# Minibinder design against an archaeal glycosyltransferase 2-like protein

The starting design is a 63-residue minibinder that lays two helices and the loop between them against an archaeal glycosyltransferase 2-like domain-containing protein, possibly shown here as a single domain. All structures and binding changes come from computer prediction, and none has been measured.

Target sequence: MKRVAIVPAYNEEQTIAKVIKDLKAEGFVVLVINDSSADATAAVARKAGATVYSHPINRGLGGALGTGFAAALANDADILVTVDADGQHLARDARRVADTVASGYDAVIGSRLIGTETEGMPFVRKAGNRVLNILTYLLFGVRCSDTQSGLRGFSRAGAQKISIRTNRMEVSSEIIKEIGRNKLRTTEIPIKAIYTDYSLRKGQRTLNGIRIMGQLFWQKLTR

Starting binder sequence: MEELIEKLIEYLSKYEGKEEFELFLKQAYQESKYSGYLSIAVPNNGNDEIIKDVRQIILEYEQ

A model of the two together, with the target as the first chain:
């Protein structure tokens, strides 16, 4: 089965080579979606052995993931795994996500928030994610402990049902919505998160996710 | 927007990998119906001219 890793990248020249090499060592064909980087991200990614697609104009993370899904399917992927370019996730965890898809799931979320993998995670991020999980269940009917995880796997059939088409909501929330709308067979597995200065700023993403989901929930109540 | 799409198709038809361009263009066209904005992904073989030309075509249309 062909396993494709989708790596969206914007100004990640310092981290992306190792991400690519580690993913290739775990058996992935690596597709980098270069979202109009100003640095050497694309050149570094090509040299590390990734197939690179570039956006001539920046489209944001949602646009990059949408391109990545299309590119992976065009490259005959049987299993797709999304992986951040910043080195926050272990390539072996991406392989474990892919293995779980291969066992019969259409969507697999790598969760930093289950099992013993939460050691080192800031309390504010843990609390914010719990609120977001509740809102996600209320909005989309999907039970997911880590809706903001960038490490996600999909079967080809699952990926074909996911539409990343809009800038109207944050892409992680849009993916969860699509999983619920299409009733994909979904599970989570524990993954390790690497908490660096960069990854600690991702707690801000969780708070932004809560704000966005709260706004969507409020809009649903007040139609 | 359709004029821009025609220019991009004409330009991109000259290059290998046009099937990927056609796929990315169809996706970008559908997205443009929601965003009002067209941006196509381009294979990056190290040939920066294709990327620059596509960027320029898009920017000139938007001016």
């Amino acid at each position: 089965m062909k396993r494709v890793a989708i790596v969206p990248a914007y100004n990640e020249e310092q981290t992306i080579a190792k991400v690519i090499k580690d993913l290739k060592a775990e058996g992935f064909v690596v597709l980098v979606i270069n979202d109009s980087s100003a640095d050497a991200t694309a050149a570094v990614a090509r040299k590390a052995g990734a197939t690179v697609y570039s956006h001539p104009i920046n489209r944001g993370l949602g646009g990059a993931l949408g391109t990545g899904f299309a590119a992976a399917l065009a490259n005959d992927a049987d299993i797709l795994v999304t992986v951040d370019a910043d080195g926050q996730h272990l390539a072996r965890d991406a392989r474990r996500v892919a293995d779980t898809v291969a066992s019969g799931y259409d969507a697999v979320i790598g969760s930093r928030l289950i099992g013993t993998e939460t050691e080192g995670m800031p309390f504010v991020r843990k609390a914010g994610n719990r609120v977001l999980n509740i809102l996600t269940y209320l909005l989309f009917g999907v039970r997911c402990s880590d809706t903001q995880s960038g490490l996600r796997g999909f079967s080809r059939a699952g990926a074909q049902k996911i539409s990343i088409r809009t800038n109207r909501m944050e892409v992680s929330s849009e993916i969860i919505k699509e999983i619920g709308r299409n009733k994909l067979r979904t599970t989570e597995i524990p993954i390790k998160a690497i908490y660096t200065d960069y990854s600690l700023r991702k707690g801000q993403r969780t708070l932004n996710g809560i704000r966005i989901m709260g706004q969507l929930f409020w809009q649903k109540l007040t139609r | 927007m359709e004029e821009l799409i025609e220019k991009l198709i004409e330009y991109l038809s000259k290059y290998e990998g046009k099937e990927e361009f056609e796929l990315f263009l169809k996706q970008a066209y559908q997205e443009s119906k929601y965003s009002g904005y067209l941006s196509i992904a381009v294979p990056n073989n190290g040939n920066d001219e294709i990327i620059k030309d596509v960027r320029q075509i898009i920017l000139e249309y938007e001016q």

The binder's second helix rests on target Tyr53 and a helical patch of alanines (Ala70, Ala71 and Ala74), and its far end reaches target Arg165. The loop that follows passes target Arg59, then forms backbone hydrogen bonds with the target strand at Val52 and Ser54. The third helix covers target Pro56 and Ile57. Each candidate is built from, and compared with, the best design so far, called the parent sequence.

Candidate 1. Replacing binder Tyr15 with His leaves predicted binding essentially unchanged. The position lies in the first helix, and neither ring makes a lasting contact with the target, which probably explains the indifference. The parent sequence keeps Tyr15.

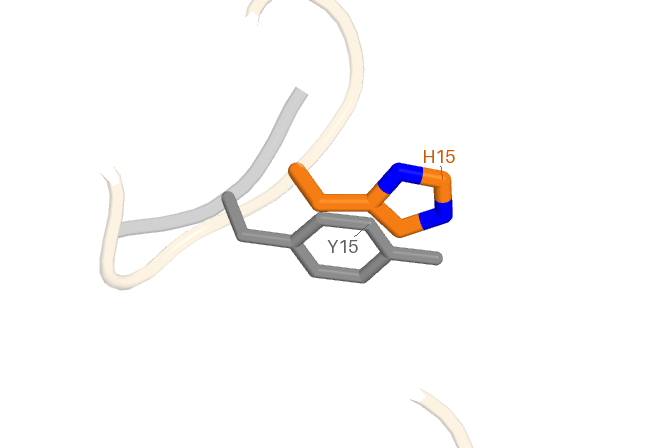
Tyr15 to His, with no target residue near enough to draw; close-ups show the old side chain in gray, the new one in orange and target residues in blue. Here and below, any dashes link polar atoms that lie close in one sampled model; some don't hold up in repeat predictions, and the text doesn't count them.

Candidate 2. Binder Asn44 to Leu, together with Leu59 to Trp, is strongly disfavored by the calculation. In the parent sequence, loop residue Asn44 hydrogen-bonds to target Arg46 and Ser54 and pairs its backbone with Val52, while Leu59 in the third helix only grazes target Ile57. Leucine cannot make side-chain hydrogen bonds, and tryptophan may be too bulky. The candidate has no reliable modelled placement, however, so either replacement could be responsible. Both are dropped.

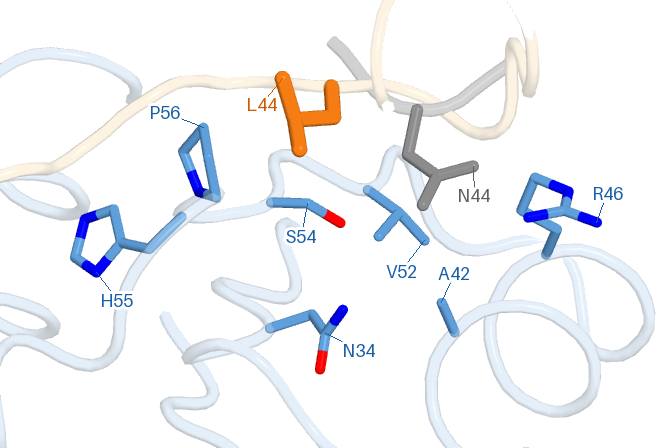
Asn44 to Leu, with nearby target residues including Arg46, Val52 and Ser54.

Candidate 3. Four binder replacements, Tyr34 to Glu, Tyr37 to Glu, Ile40 to Leu and Asn44 to Asp, are together predicted to strengthen binding. The tyrosines, at the end of the second helix and in the loop, lie against target Arg165 and Arg59 respectively, and the glutamates form salt bridges with those same arginines. Asp44 turns the hydrogen bond to target Arg46 into a third salt bridge while keeping the bonds to Val52 and Ser54. Position 40 stays at the margin of the interface. Charge pairing is the likely benefit, though no single replacement can be credited. This becomes the parent sequence.

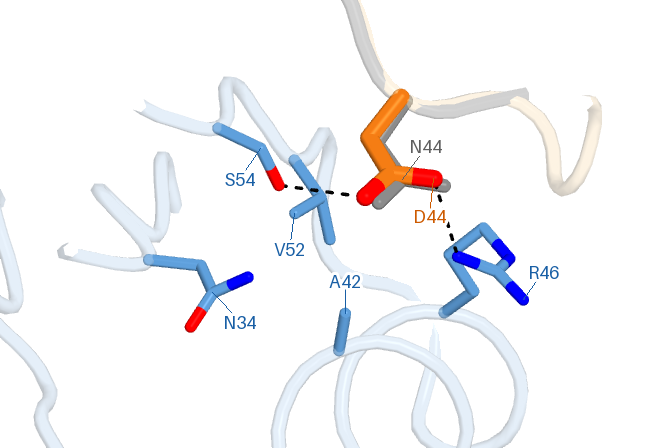
Asn44 to Asp, shown with target Asn34, Ala42, Arg46, Val52 and Ser54.

Candidate 4. With binder Gln27 to His and Ser35 to Thr, both in the second helix, the calculation favors the candidate. Gln27 rests on target Ala70, whereas His27 also covers Gly66 and hydrogen-bonds to its backbone. Glycine leaves the target helix exposed there, which plausibly suits a flat, polar ring. Ser35 only brushes target Asn167, while threonine, with its extra methyl group, sits against Arg165. Either may supply the gain, and both are carried forward.

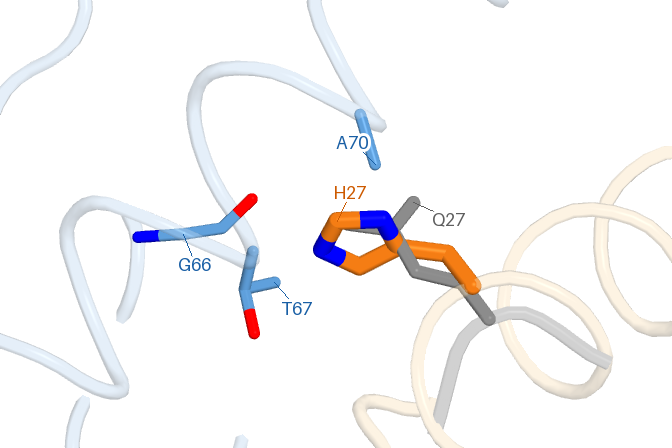
Gln27 to His beside target Gly66, Thr67 and Ala70.

Candidate 5. Changing binder Phe24 to Tyr, His27 to Arg, Leu40 to Ser and Val42 to Met is predicted to weaken binding greatly. The model cannot place this binder with confidence, so its new contacts are unknown. In the parent sequence, Phe24 lies against target Tyr53 and Ala71, His27 covers Gly66 and Ala70, Val42 pairs its backbone with Ser54, and Leu40 is peripheral. Larger side chains at three closely fitted positions might crowd the interface, but the cause cannot be singled out. None is kept.

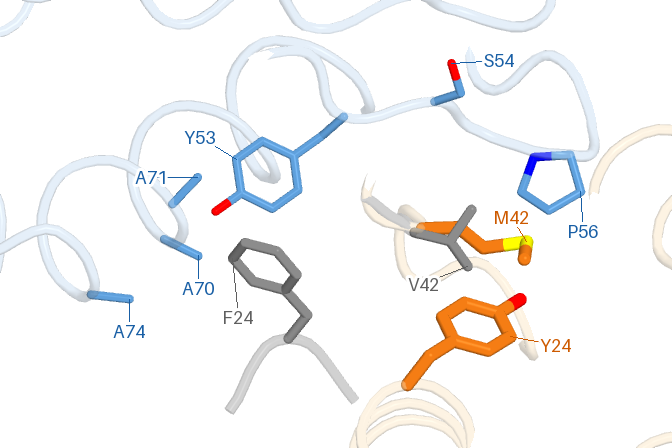
Val42 to Met and Phe24 to Tyr, with target residues including Tyr53, Ser54, Pro56 and Ala71.

Candidate 6. Binder Leu59 to Ala, on its own, is heavily disfavored by the calculation. In the current parent sequence, this third-helix leucine sits against target Ile57, and the shorter alanine loses that contact. The result suggests that nonpolar cover for Ile57 matters, although leucine may also support the binder's own fold. Leu59 stays.

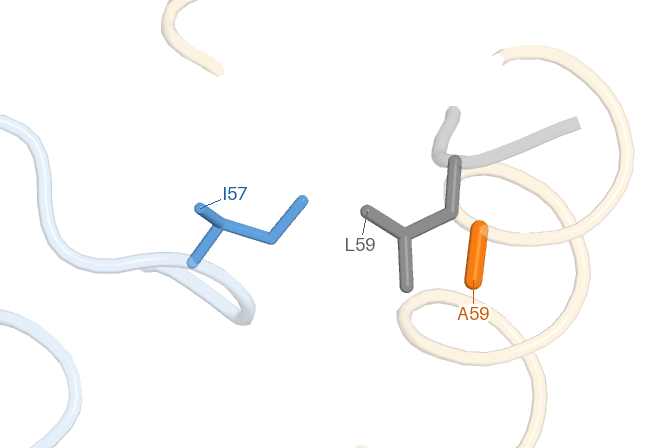
Leu59 to Ala next to target Ile57.

Candidate 7. The pair of binder replacements Glu31 to Gln and Arg55 to Phe is predicted to weaken binding sharply. Glu31, in the second helix, has only glancing contact with target Gly66 and Ile164. Arg55, in the third, lies along target Pro56 and hydrogen-bonds to its backbone, which a phenylalanine side chain cannot do. That bond is a plausible loss, but no dependable pose emerges and the replacements are not tested separately. The parent sequence stands.

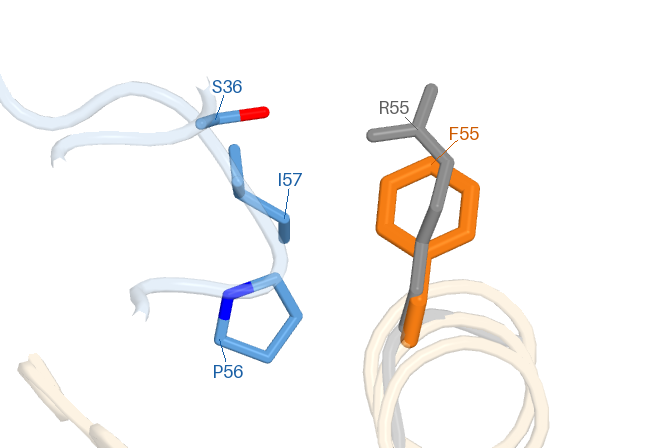
Arg55 to Phe, shown with target Ser36, Pro56 and Ile57.

Candidate 8. For binder Glu62 to Gln, the prediction is weaker binding. Glu62, near the end of the third helix, forms a salt bridge with target Arg59, while the similarly sized but neutral glutamine holds no steady contact. Binder Thr35 also loses its contact with target Arg165, and binder Leu38 its backbone hydrogen bond to Arg59. The negative charge therefore seems to help seat this whole region, and Glu62 is retained.

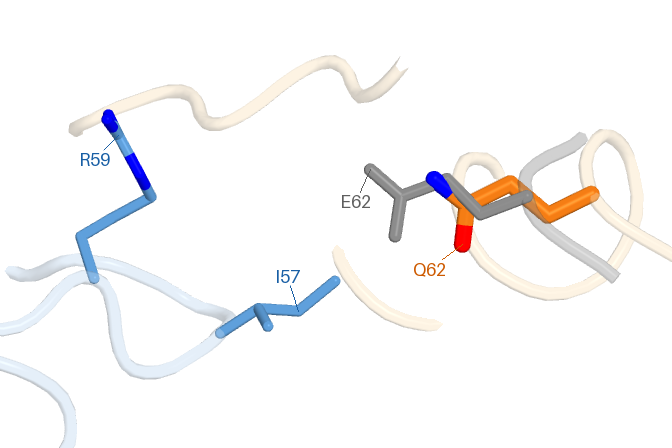
Glu62 to Gln near target Ile57 and Arg59.

Candidate 9. Binder Asn45 to Asp is neither favored nor disfavored by the calculation. Both versions of this loop residue just skim target Arg46, and no salt bridge appears. Simply placing an acid near an arginine does not seem to be enough. Asn45 remains.

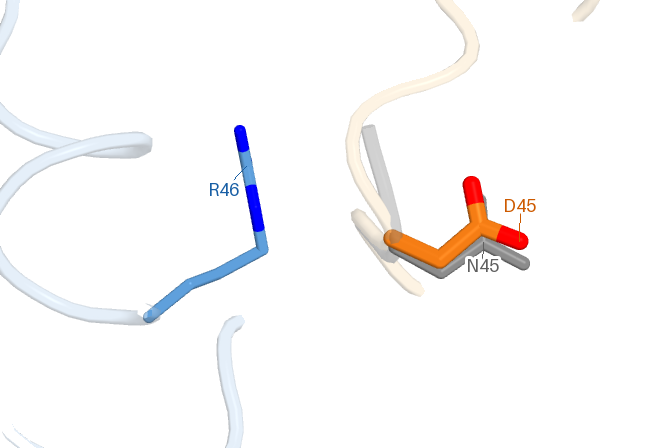
Asn45 to Asp with target Arg46.

Candidate 10. Replacing binder Ser39 with Gln is predicted to weaken binding. Both loop residues lie against target Arg59, and glutamine even adds a hydrogen bond to it. Meanwhile, binder Glu34 no longer lies snugly against target Arg165. The longer side chain may shift its surroundings at a cost that the new bond does not repay. The parent sequence keeps serine.

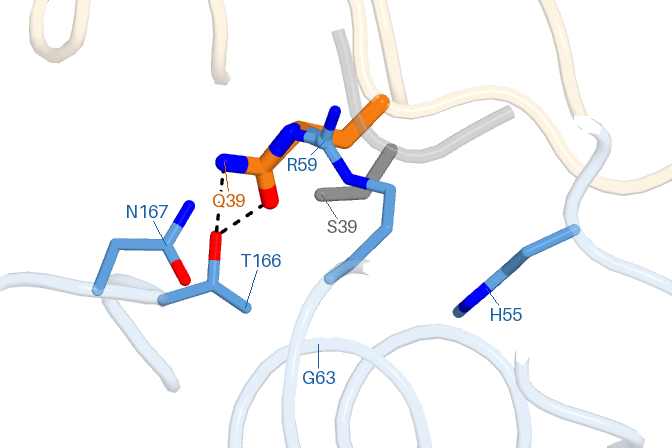
Ser39 to Gln among target His55, Arg59, Gly63, Thr166 and Asn167.

Candidate 11. Binder His27 to Asn with Val42 to Thr is disfavored by a wide margin in the calculation. Asn27 gives up the histidine's hydrogen bond and close fit at target Gly66, and hardly reaches Ala70. Thr42 keeps the backbone pairing with target Ser54 and adds a further hydrogen bond to that backbone. The salt bridge between binder Glu62 and target Arg59 also disappears. The losses at position 27 are the most visible explanation, but threonine may contribute, and neither is adopted.

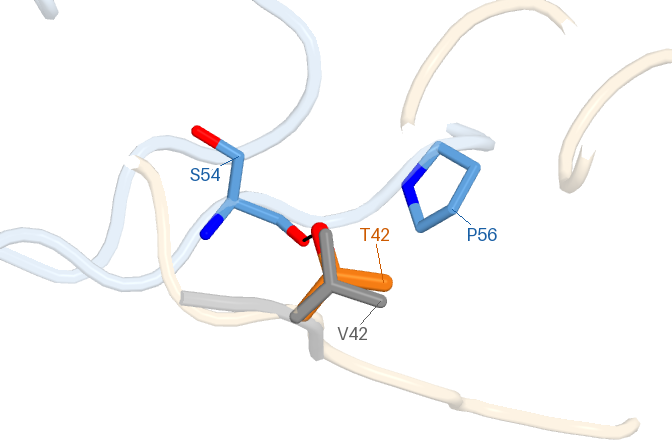
Val42 to Thr beside target Ser54 and Pro56.

Candidate 12. A single replacement, binder Leu38 to Phe, is predicted to strengthen binding. This loop position makes the same backbone hydrogen bond to target Arg59 before and after, and neighboring binder Glu37 gains a contact with target Asn167. The ring may steady the loop, but its own target contacts do not explain the gain. Phe38 enters the parent sequence.

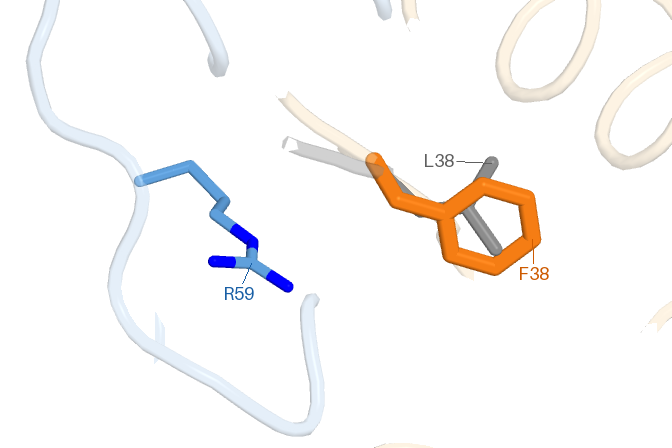
Leu38 to Phe with target Arg59.

Candidate 13. Binder Leu23 to Ile and Phe24 to Tyr, neighbors in the second helix, are strongly disfavored by the calculation. Tyr24 keeps the contacts with target Tyr53 and Ala71, reaches Ala74 and hydrogen-bonds to Tyr53 and Asn75, while binder Val42 gains contact with target Pro56. However, Ile23 largely loses leucine's hold on target Ala74, and binder His27 no longer rests on Gly66. The helix may sit less well despite the added bonds. Tyr24 appears in two poorly rated candidates, but never alone, so its role is uncertain. Both replacements are discarded.

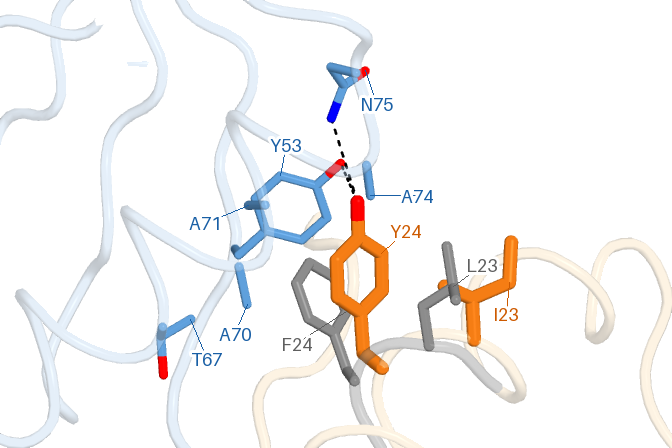
Phe24 to Tyr and Leu23 to Ile, with target residues including Tyr53, Ala71, Ala74 and Asn75.

Candidate 14. Changing binder Ala41 to Met and Pro43 to Asn is predicted to make binding much weaker. In this strand-pairing part of the loop, Ala41 lightly touches target Tyr53, Ser54, His55 and Thr67, and Pro43 lies against Tyr53. Methionine may not fit, and removing proline may loosen the backbone. With no trustworthy pose for the candidate, both explanations are tentative. The parent sequence is unchanged.

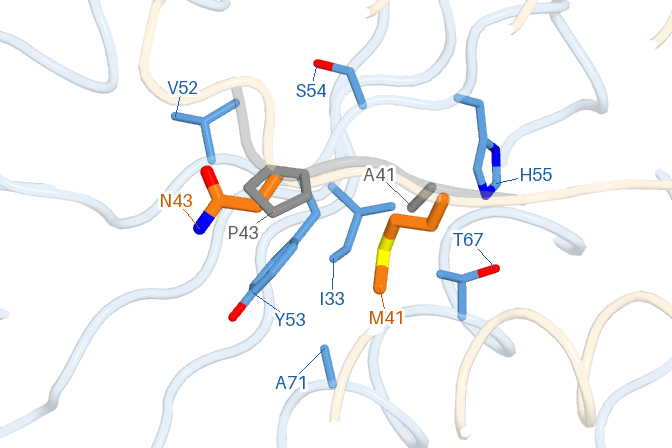
Ala41 to Met and Pro43 to Asn, with target residues including Tyr53, Ser54, His55 and Thr67.

Candidate 15. Binder Leu23 to Pro with Phe24 to Leu is favored by the calculation. Pro23 preserves the contact with target Ala74, and Leu24 adds Ala70 to the phenylalanine's partners, Tyr53 and Ala71. Binder Ala41 now settles against target Tyr53, while binder Glu20 loses its hydrogen bond and packing there. Smaller nonpolar side chains may fit the alanine patch more closely, and proline is often tolerated near the start of a helix. Their separate effects are unknown, and both are kept.

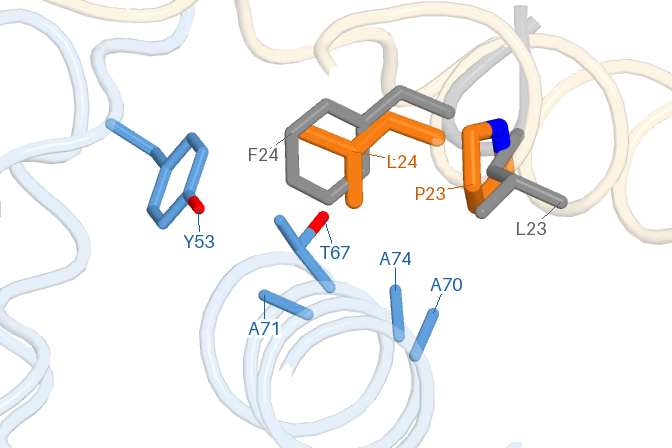
Phe24 to Leu and Leu23 to Pro, shown with target Tyr53, Thr67, Ala70, Ala71 and Ala74.

Candidate 15 is the best design overall, with a confidently modelled interface and far stronger predicted binding than the starting design. It carries the replacements Pro23, Leu24, His27, Glu34, Thr35, Glu37, Phe38, Leu40 and Asp44.

Final binder sequence: MEELIEKLIEYLSKYEGKEEFEPLLKHAYQESKETGEFSLAVPDNGNDEIIKDVRQIILEYEQ

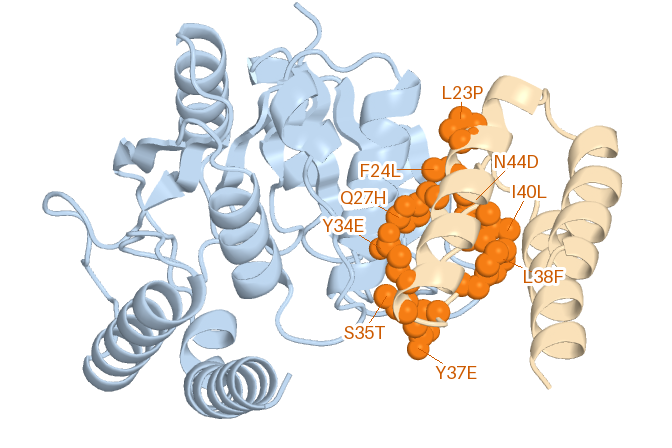
The final complex, with the target in pale blue, the binder in pale orange and side chains that differ from the start as orange spheres.

Against this target, the predictions favor a binder that combines close nonpolar packing with well-placed acids. Compact nonpolar residues at binder positions 23 and 24 cover target Tyr53 and the alanine patch, with His27 over Gly66 and Ala70. Binder Ile51, Val54, Arg55, Ile58 and Leu59 cover target Pro56 and Ile57. Binder Glu37 and Glu62 pair with target Arg59, and Asp44 with Arg46. Thr35 meets target Arg165, where the Glu34 salt bridge is no longer evident in the final model. The favored loop has a small residue at 39 and phenylalanine at 38, and keeps Ala41, Val42 and Pro43 alongside the target strand, with backbone pairing at 42 and 44.

The clearest things to avoid, according to the predictions, are cutting binder Leu59 back to alanine, neutralizing Glu62 and lengthening Ser39 to glutamine. Combined replacements also suggest caution about tyrosine at 24, replacing His27 or Arg55, putting leucine at 44 and altering positions 41 to 43. An added hydrogen bond is not in itself enough to improve predicted binding when existing contacts are lost.